Stepwise changes to an antibody Fv designed against an HPr domain-containing protein

Target, from the HPr domain-containing protein of Bacillus taeanensis: MELTTPCLMTKHFDHQKILKLVSKANQFDSYILIVLDQKLINAKSILSAAALNGITGQIRLRAKGTDSEQALETLKQICIEC

Starting Fv: VH: EVQLVESGGGLIQPGGSLRLSCAASGFTISSNPMSWVRQAPGKGLEWVSVIILEGIKNYADSVKGRFTISRDNSKNTLYLQMSSLRAEDTAVYYCARFTILDERYWGQGTMVTVSS VL: DIQMTQSPFTLSASVGDRVTITCRASQSVEFDFNWYQQKPGKAPKLLIYAENKLQSGVPSRFSGSESGTDFTLTISSLQPEDFATYYCQQDNNKSTTFGQGTKVEIK

Folding the sequences together gives this model.
Amino acid sequence: MELTTPCLMTKHFDHQKILKLVSKANQFDSYILIVLDQKLINAKSILSAAALNGITGQIRLRAKGTDSEQALETLKQICIEC
Amino acid sequence: EVQLVESGGGLIQPGGSLRLSCAASGFTISSNPMSWVRQAPGKGLEWVSVIILEGIKNYADSVKGRFTISRDNSKNTLYLQMSSLRAEDTAVYYCARFTILDERYWGQGTMVTVSS
Amino acid sequence: DIQMTQSPFTLSASVGDRVTITCRASQSVEFDFNWYQQKPGKAPKLLIYAENKLQSGVPSRFSGSESGTDFTLTISSLQPEDFATYYCQQDNNKSTTFGQGTKVEIK
């Protein structure tokens, strides 16, 4: 099942937060994308997720798979902790 | 407009050293993972190295210990320091940015020839 | 490391033919799978990203599909400008791997 949820980043993502996000995303079987101004970022890839460095504002999390709901809940908490 | 321009290629003897440069414009190099990819004449594409975050680097097994990726953020430039060069390192070397899934940028390439 | 086994190595076809190129990953790559087109003397050009998504400006005759670790690039009706070499690529957490390439030639 594919689920999408908005996420508001109130503070800038830094390297530590990006590493935490990638680490948590890799704990799920679901495919996880971050949508930033219509651009697609793979949440499980440090190569892709590095694009979040210094970004604030609204993004969207998109997940497809059997654990997609749990994946989005976990990643949304990381965005909020900023 | 995003542009990547490689330079520093040339003819070098086995065992020699070269430093490749990749000048970036249209984006900030420090905020993006940057890769080197090479292509031997008549052969396929081979990933060489990536720099992700300051201090995080990875290399193909074929170049570990001989090549060092780095960048100078003040010059917006990516580097590949190559040493202990071998004939099999002969290739066109591309710098590339693979961060955004549908934004895959490549330079024009610079030719490195390792020959006696 | 993930290995990418691409086939065929060379493919002869005529304009109008349906062309299929396959790539097998040795393990799951989780959406970081792409197809590139390369013409002699040029850098590779992205055709398909995220397994099956068409890049902006790429004709709709190109499509990508996946089943498990098997990925397919299809050209539904080959055009003269499609004679080129095609590469699959994966990006994972730490590295990038390319297939060996498929050269599509005039029959």

The site joins a hydrophobic helical patch (target Ile46, Leu47 and Ala50, with His15 nearby) to a strand running from target Lys39 to Asn42. Heavy-chain CDR1 and CDR2 cover the patch, while heavy-chain CDR3 and the light-chain loops meet the strand. Residues are numbered sequentially along each chain. All structures and binding effects here are computed, and none is measured.

Step 1 puts histidine in place of light-chain Asn93, a CDR3 residue that grazes target Val22, Asn26 and Lys44 through Leu47. The change leaves predicted affinity about as it is, and the starting design stays. Histidine skims the same residues except target Val22, perhaps too loosely to matter.

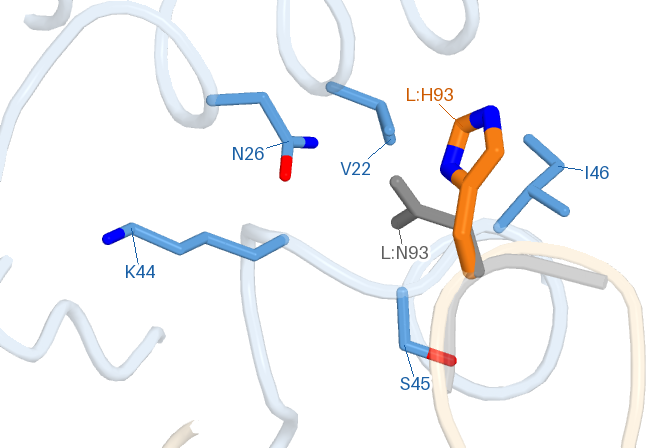
Histidine (orange) in place of light-chain Asn93 (gray), with target residues including Asn26, Lys44 and Ser45 in blue. Here and below, any dashes link polar atoms that lie close in one sampled model; the text goes by what most predictions agree on, which may be fewer bonds.

Step 2 puts threonine in place of heavy-chain Ile52, which rests on target Ile46 and Leu47, and valine in place of heavy-chain Thr99, which has a backbone hydrogen bond to target Ser48. Relative to the best design so far, the pair is predicted to disfavor complex formation and is dropped. No reliable pose emerges. A smaller, polar residue may cover the hydrophobic patch less well, though neither change is tested alone.

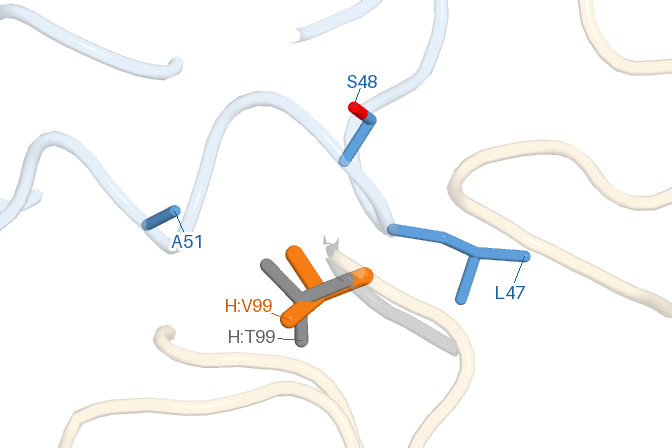
Valine in place of heavy-chain Thr99, overlaid on the earlier pose near target Leu47, Ser48 and Ala51.

Step 3 puts tyrosine in place of heavy-chain Pro33, which lies against target Leu47 and Ala50. The change is predicted to weaken binding, so proline stays. The new contacts are uncertain, but a large aromatic ring may not fit where compact proline sits.

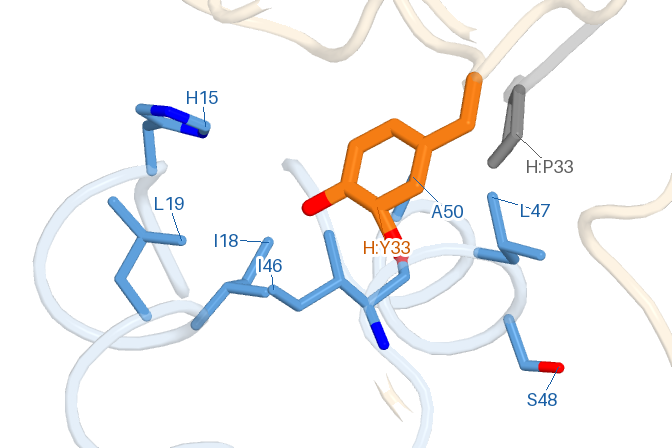
Tyrosine in place of heavy-chain Pro33, with target His15, Ile46, Leu47 and Ala50.

Step 4 puts alanine, histidine and phenylalanine in place of heavy-chain Pro33, Glu54 and Thr99, respectively, and histidine in place of light-chain Asp32. The proline meets target Leu47 and Ala50, the glutamate brushes target His15, and the threonine and aspartate hydrogen-bond to target Ser48 and Asn42, respectively. With these in the binder, predicted affinity falls, and none is kept. The complex cannot be modelled with confidence, leaving the cause open.

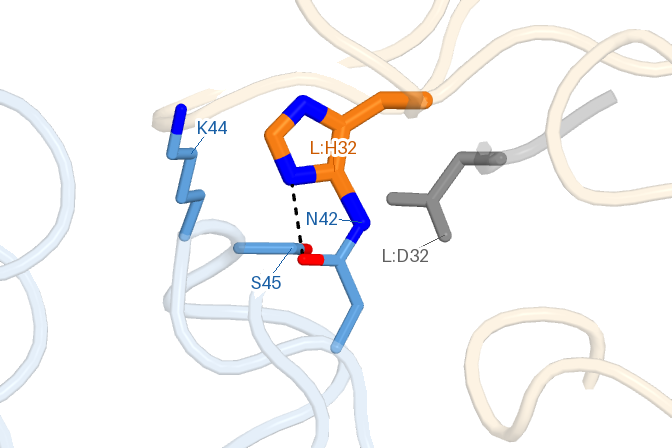
Histidine in place of light-chain Asp32, with target Asn42, Lys44 and Ser45.

Step 5 puts valine in place of heavy-chain Ile100, which contacts target Lys39 and Ile41, and arginine in place of light-chain Glu30, which forms a salt bridge with target Lys44. Introduced together, they give an improved predicted affinity and are carried forward. Valine only skims target Lys39 through Ile41, Ser48 and Ala51, and arginine grazes target Asn42. Packing and a salt bridge are lost, so the contacts do not explain the gain.

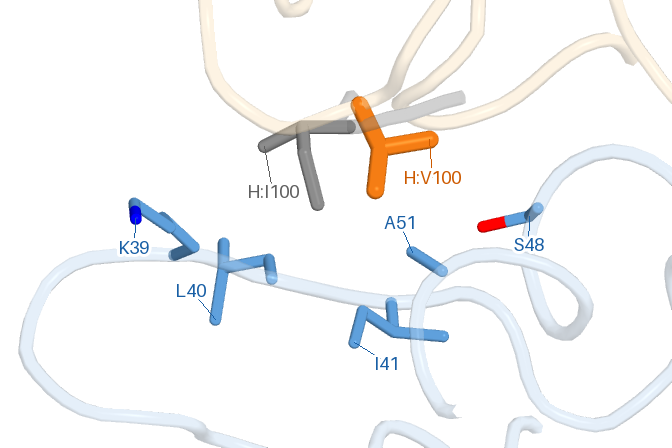
Valine in place of heavy-chain Ile100, with target Lys39, Leu40 and Ile41.

Step 6 puts threonine, glutamine and valine in place of heavy-chain Ser31, Leu53 and Ile56, and glycine in place of light-chain Arg30. The leucine, in CDR2, nestles against target His15, Ile18, Ile46 and Ala50, while the others lightly touch target Asn53, His15 and Asn42, respectively. This is expected to be a far poorer binder than the best design so far and is discarded. Its pose is unresolved, and a polar amide on the hydrophobic patch is one possible cause.

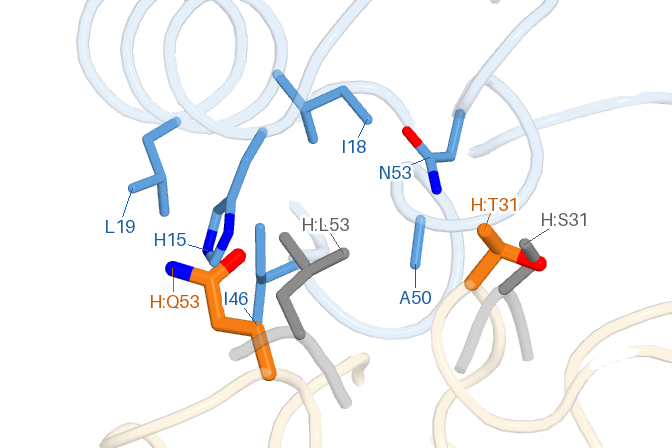
Glutamine and threonine in place of heavy-chain Leu53 and Ser31, overlaid on the earlier pose near target Ile18, Ile46, Ala50 and Asn53.

Step 7 puts lysine in place of that same heavy-chain Leu53 and tyrosine in place of heavy-chain Glu54, which now leans on target His15. The pair greatly weakens predicted affinity and is dropped. No dependable pose results. Both variants that replace this leucine with a polar residue fare badly, suggesting that the patch prefers a nonpolar partner, although other changes accompany each.

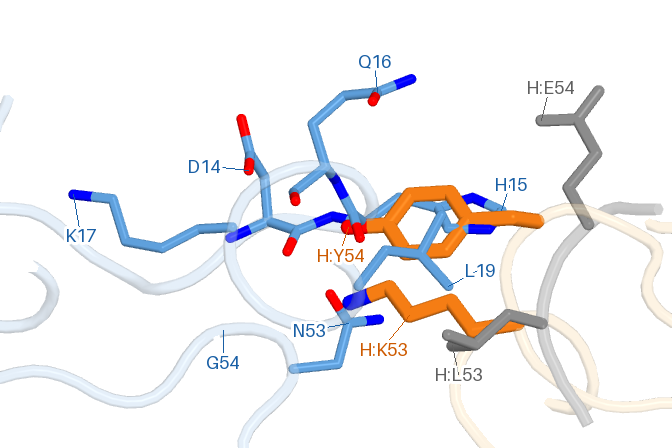
Lysine and tyrosine in place of heavy-chain Leu53 and Glu54, overlaid on the earlier pose near target His15, Leu19 and Asn53.

Step 8 puts arginine in place of light-chain Ser28, a CDR1 residue without lasting target contact. Relative to the best design so far, modelled complex formation seems unaffected, and serine stays. Arginine also finds no steady partner, which probably explains the result despite some shifted contacts elsewhere.

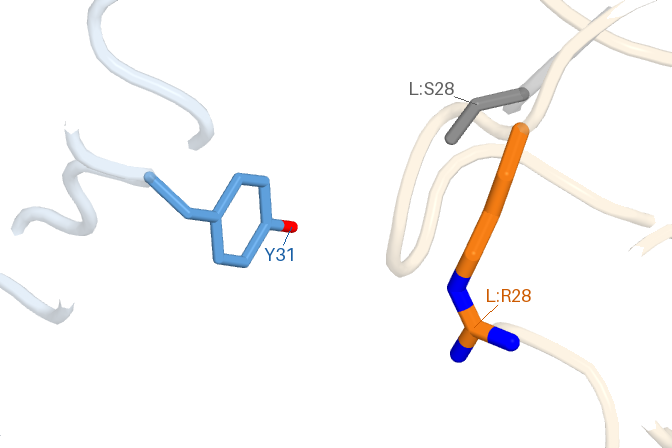
Arginine in place of light-chain Ser28, with target Tyr31.

Step 9 puts tyrosine in place of light-chain Ser95, which just reaches target Leu47 from CDR3. The change is predicted to leave binding about unchanged and is not kept. Heavy-chain Val50 regains contact with target Leu47, but the tyrosine only grazes that leucine, so its bulk apparently adds little.

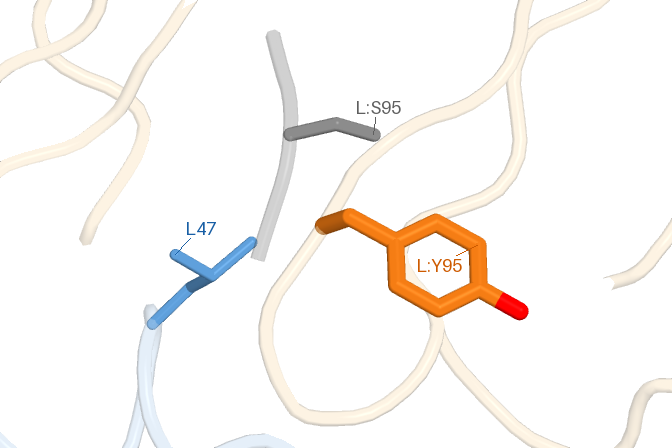
Tyrosine in place of light-chain Ser95, with target Leu47.

Step 10 puts tyrosine in place of light-chain Phe31, a CDR1 residue that at this stage has no persistent target contact. With this in the binder, predicted affinity rises, and the change is carried forward. Tyrosine settles against target Leu33 and Leu40. Heavy-chain Leu101 also gains target Leu36 and Ile41, and heavy-chain Leu53 gains target Leu19. The added hydroxyl shows no hydrogen bond to the target, so it may instead favor a ring position that covers the strand leucines.

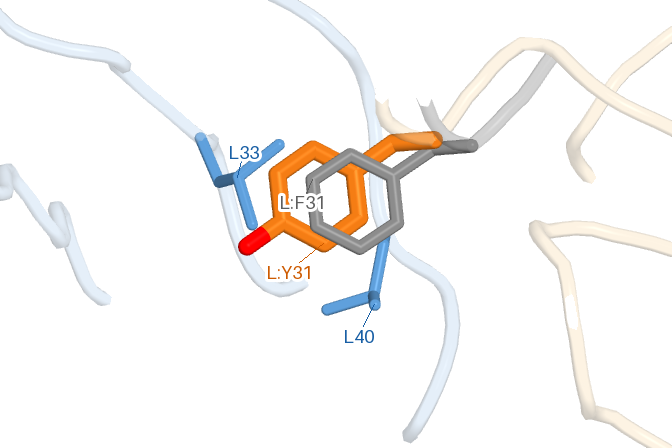
Tyrosine in place of light-chain Phe31, with target Leu33 and Leu40.

Step 11 puts aspartate in place of heavy-chain Thr99, which now only brushes target Ala51 from CDR3. It gives a reduced predicted affinity, and threonine stays. Aspartate makes the same faint contact, and may pay for partly burying a charge with no partner on the target.

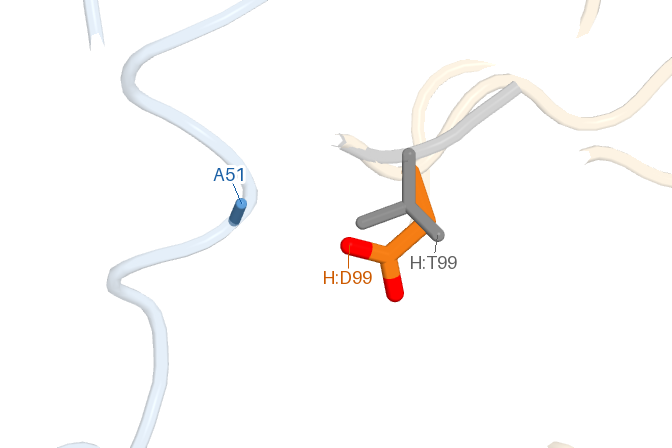
Aspartate in place of heavy-chain Thr99, with target Ala51.

Step 12 puts lysine in place of light-chain Asn92, a CDR3 residue loosely touching target Asn42 and Ser45. The variant is expected to bind on par with the best design so far and is set aside. Lysine skims only target Ser45 and forms no salt bridge with the target, so its charge seems to add little.

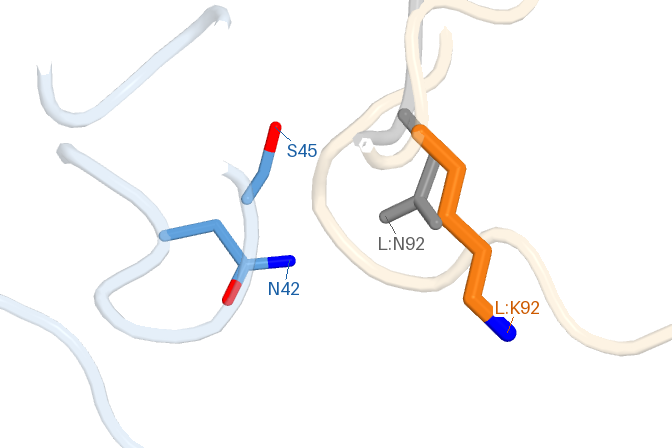
Lysine in place of light-chain Asn92, with target Asn42 and Ser45.

Step 13 puts aspartate, lysine and tryptophan in place of heavy-chain Ser31, Glu54 and Phe98, and again lysine in place of light-chain Asn92. The serine grazes target Asn53, the glutamate target His15, and the asparagine target Asn42 and Ser45, while the phenylalanine has no stable contact. The set improves predicted affinity, and all four changes are carried forward. Heavy-chain Trp98 reaches target Leu47, and heavy-chain Lys54 lies along target His15 with a backbone hydrogen bond. The other two remain peripheral. Nearby, heavy-chain Pro33 shifts from target Leu47 to Ala51, and heavy-chain Val50 and Ile52 gain target Leu47 and Ala50, respectively. Fuller coverage of the helical patch is a plausible reason, but no single change can be credited.

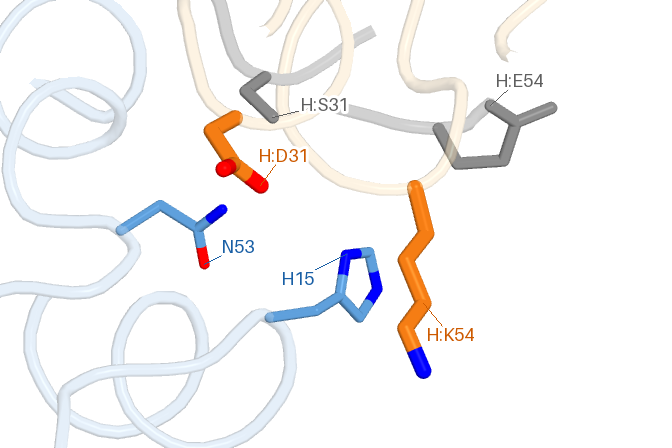
Lysine and aspartate in place of heavy-chain Glu54 and Ser31, with target His15 and Asn53.

Step 14 puts tyrosine in place of heavy-chain Asn32, a CDR1 residue with no regular target contact. Relative to the best design so far, it is predicted to disfavor complex formation and is dropped. Tyrosine does not engage the target either, so the contacts offer no explanation.

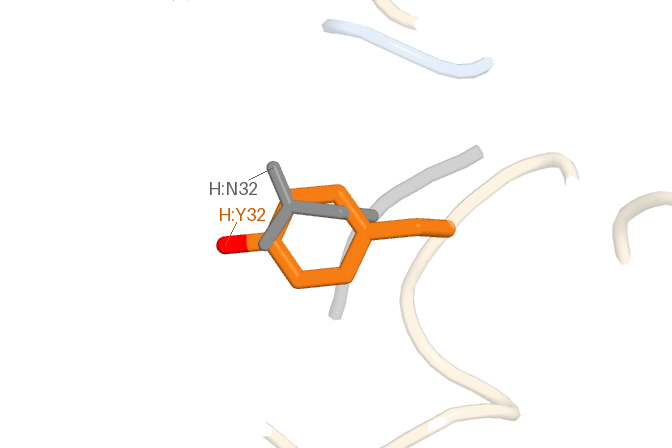
Tyrosine in place of heavy-chain Asn32, with no target residue near enough to draw.

Step 15 again puts aspartate in place of heavy-chain Thr99, which still brushes target Ala51 but now neighbors tryptophan. The change is predicted to weaken binding greatly and is rejected. Aspartate keeps the faint contact, while heavy-chain Ile56 loses target His15 and heavy-chain Leu53 and Val100 gain target Leu19 and Ser48, respectively. An unpaired charge may again be costly, though these shifts do not explain the size of the loss.

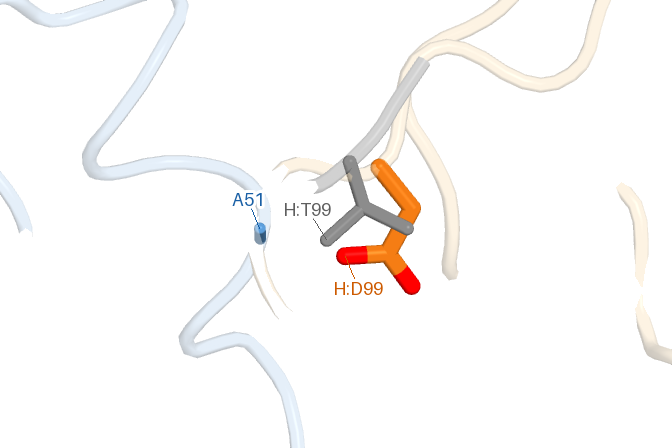
Aspartate in place of heavy-chain Thr99, beside target Ala51.

Step 16 restores serine, glutamate and isoleucine in place of heavy-chain Asp31, Lys54 and Val100, and puts arginine in place of light-chain Lys53, which rests on target Leu40. The heavy-chain lysine engages target His15, the aspartate grazes target Asn53, and the valine skims the strand. With these changes, predicted affinity falls, and none is kept. The serine, glutamate, isoleucine and arginine make backbone-mediated hydrogen bonds with target Asn53, His15, Lys39 and Gln38, respectively. However, the arginine lies near target Arg62, and heavy-chain Pro33, Val50, Ile52 and position 54 lose packing. Charge repulsion and looser coverage may outweigh the hydrogen bonds.

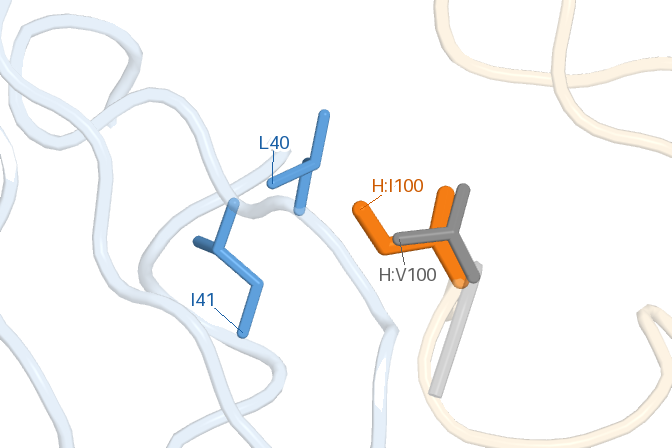
Isoleucine in place of heavy-chain Val100, with target Leu40 and Ile41.

The best design overall comes from step 13. It carries heavy-chain Asp31, Lys54, Trp98 and Val100 and light-chain Arg30, Tyr31 and Lys92. It is predicted to bind far better than the start, with moderate confidence in the modelled interface.

Final Fv: VH: EVQLVESGGGLIQPGGSLRLSCAASGFTISDNPMSWVRQAPGKGLEWVSVIILKGIKNYADSVKGRFTISRDNSKNTLYLQMSSLRAEDTAVYYCARWTVLDERYWGQGTMVTVSS VL: DIQMTQSPFTLSASVGDRVTITCRASQSVRYDFNWYQQKPGKAPKLLIYAENKLQSGVPSRFSGSESGTDFTLTISSLQPEDFATYYCQQDKNKSTTFGQGTKVEIK

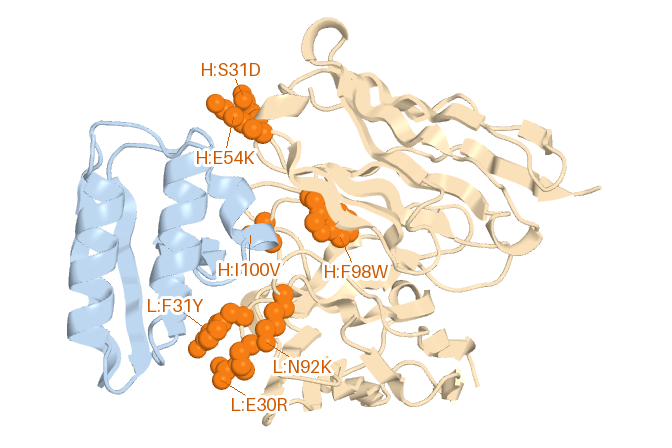
The final complex, with the target pale blue, the binder pale orange and the changed side chains as orange spheres.

The predictions favor nonpolar coverage of the target's helical patch, with compact proline at heavy-chain 33 and aliphatic side chains at heavy-chain 50, 52 and 53. Heavy-chain Trp98 on target Leu47 and heavy-chain Lys54 on target His15 are favored as part of a set. Along the strands, light-chain Tyr31 has the clearest individual support, while heavy-chain Leu101 supplies packing and light-chain Asp32 hydrogen-bonds to target Asn42 and Ser48. The salt bridge to target Lys44 appears dispensable. The predictions disfavor aspartate at heavy-chain 99 and tyrosine at heavy-chain 32 or 33. Less certainly, because these come only in combinations, they also disfavor polar residues at heavy-chain 52 or 53 and arginine at light-chain 53.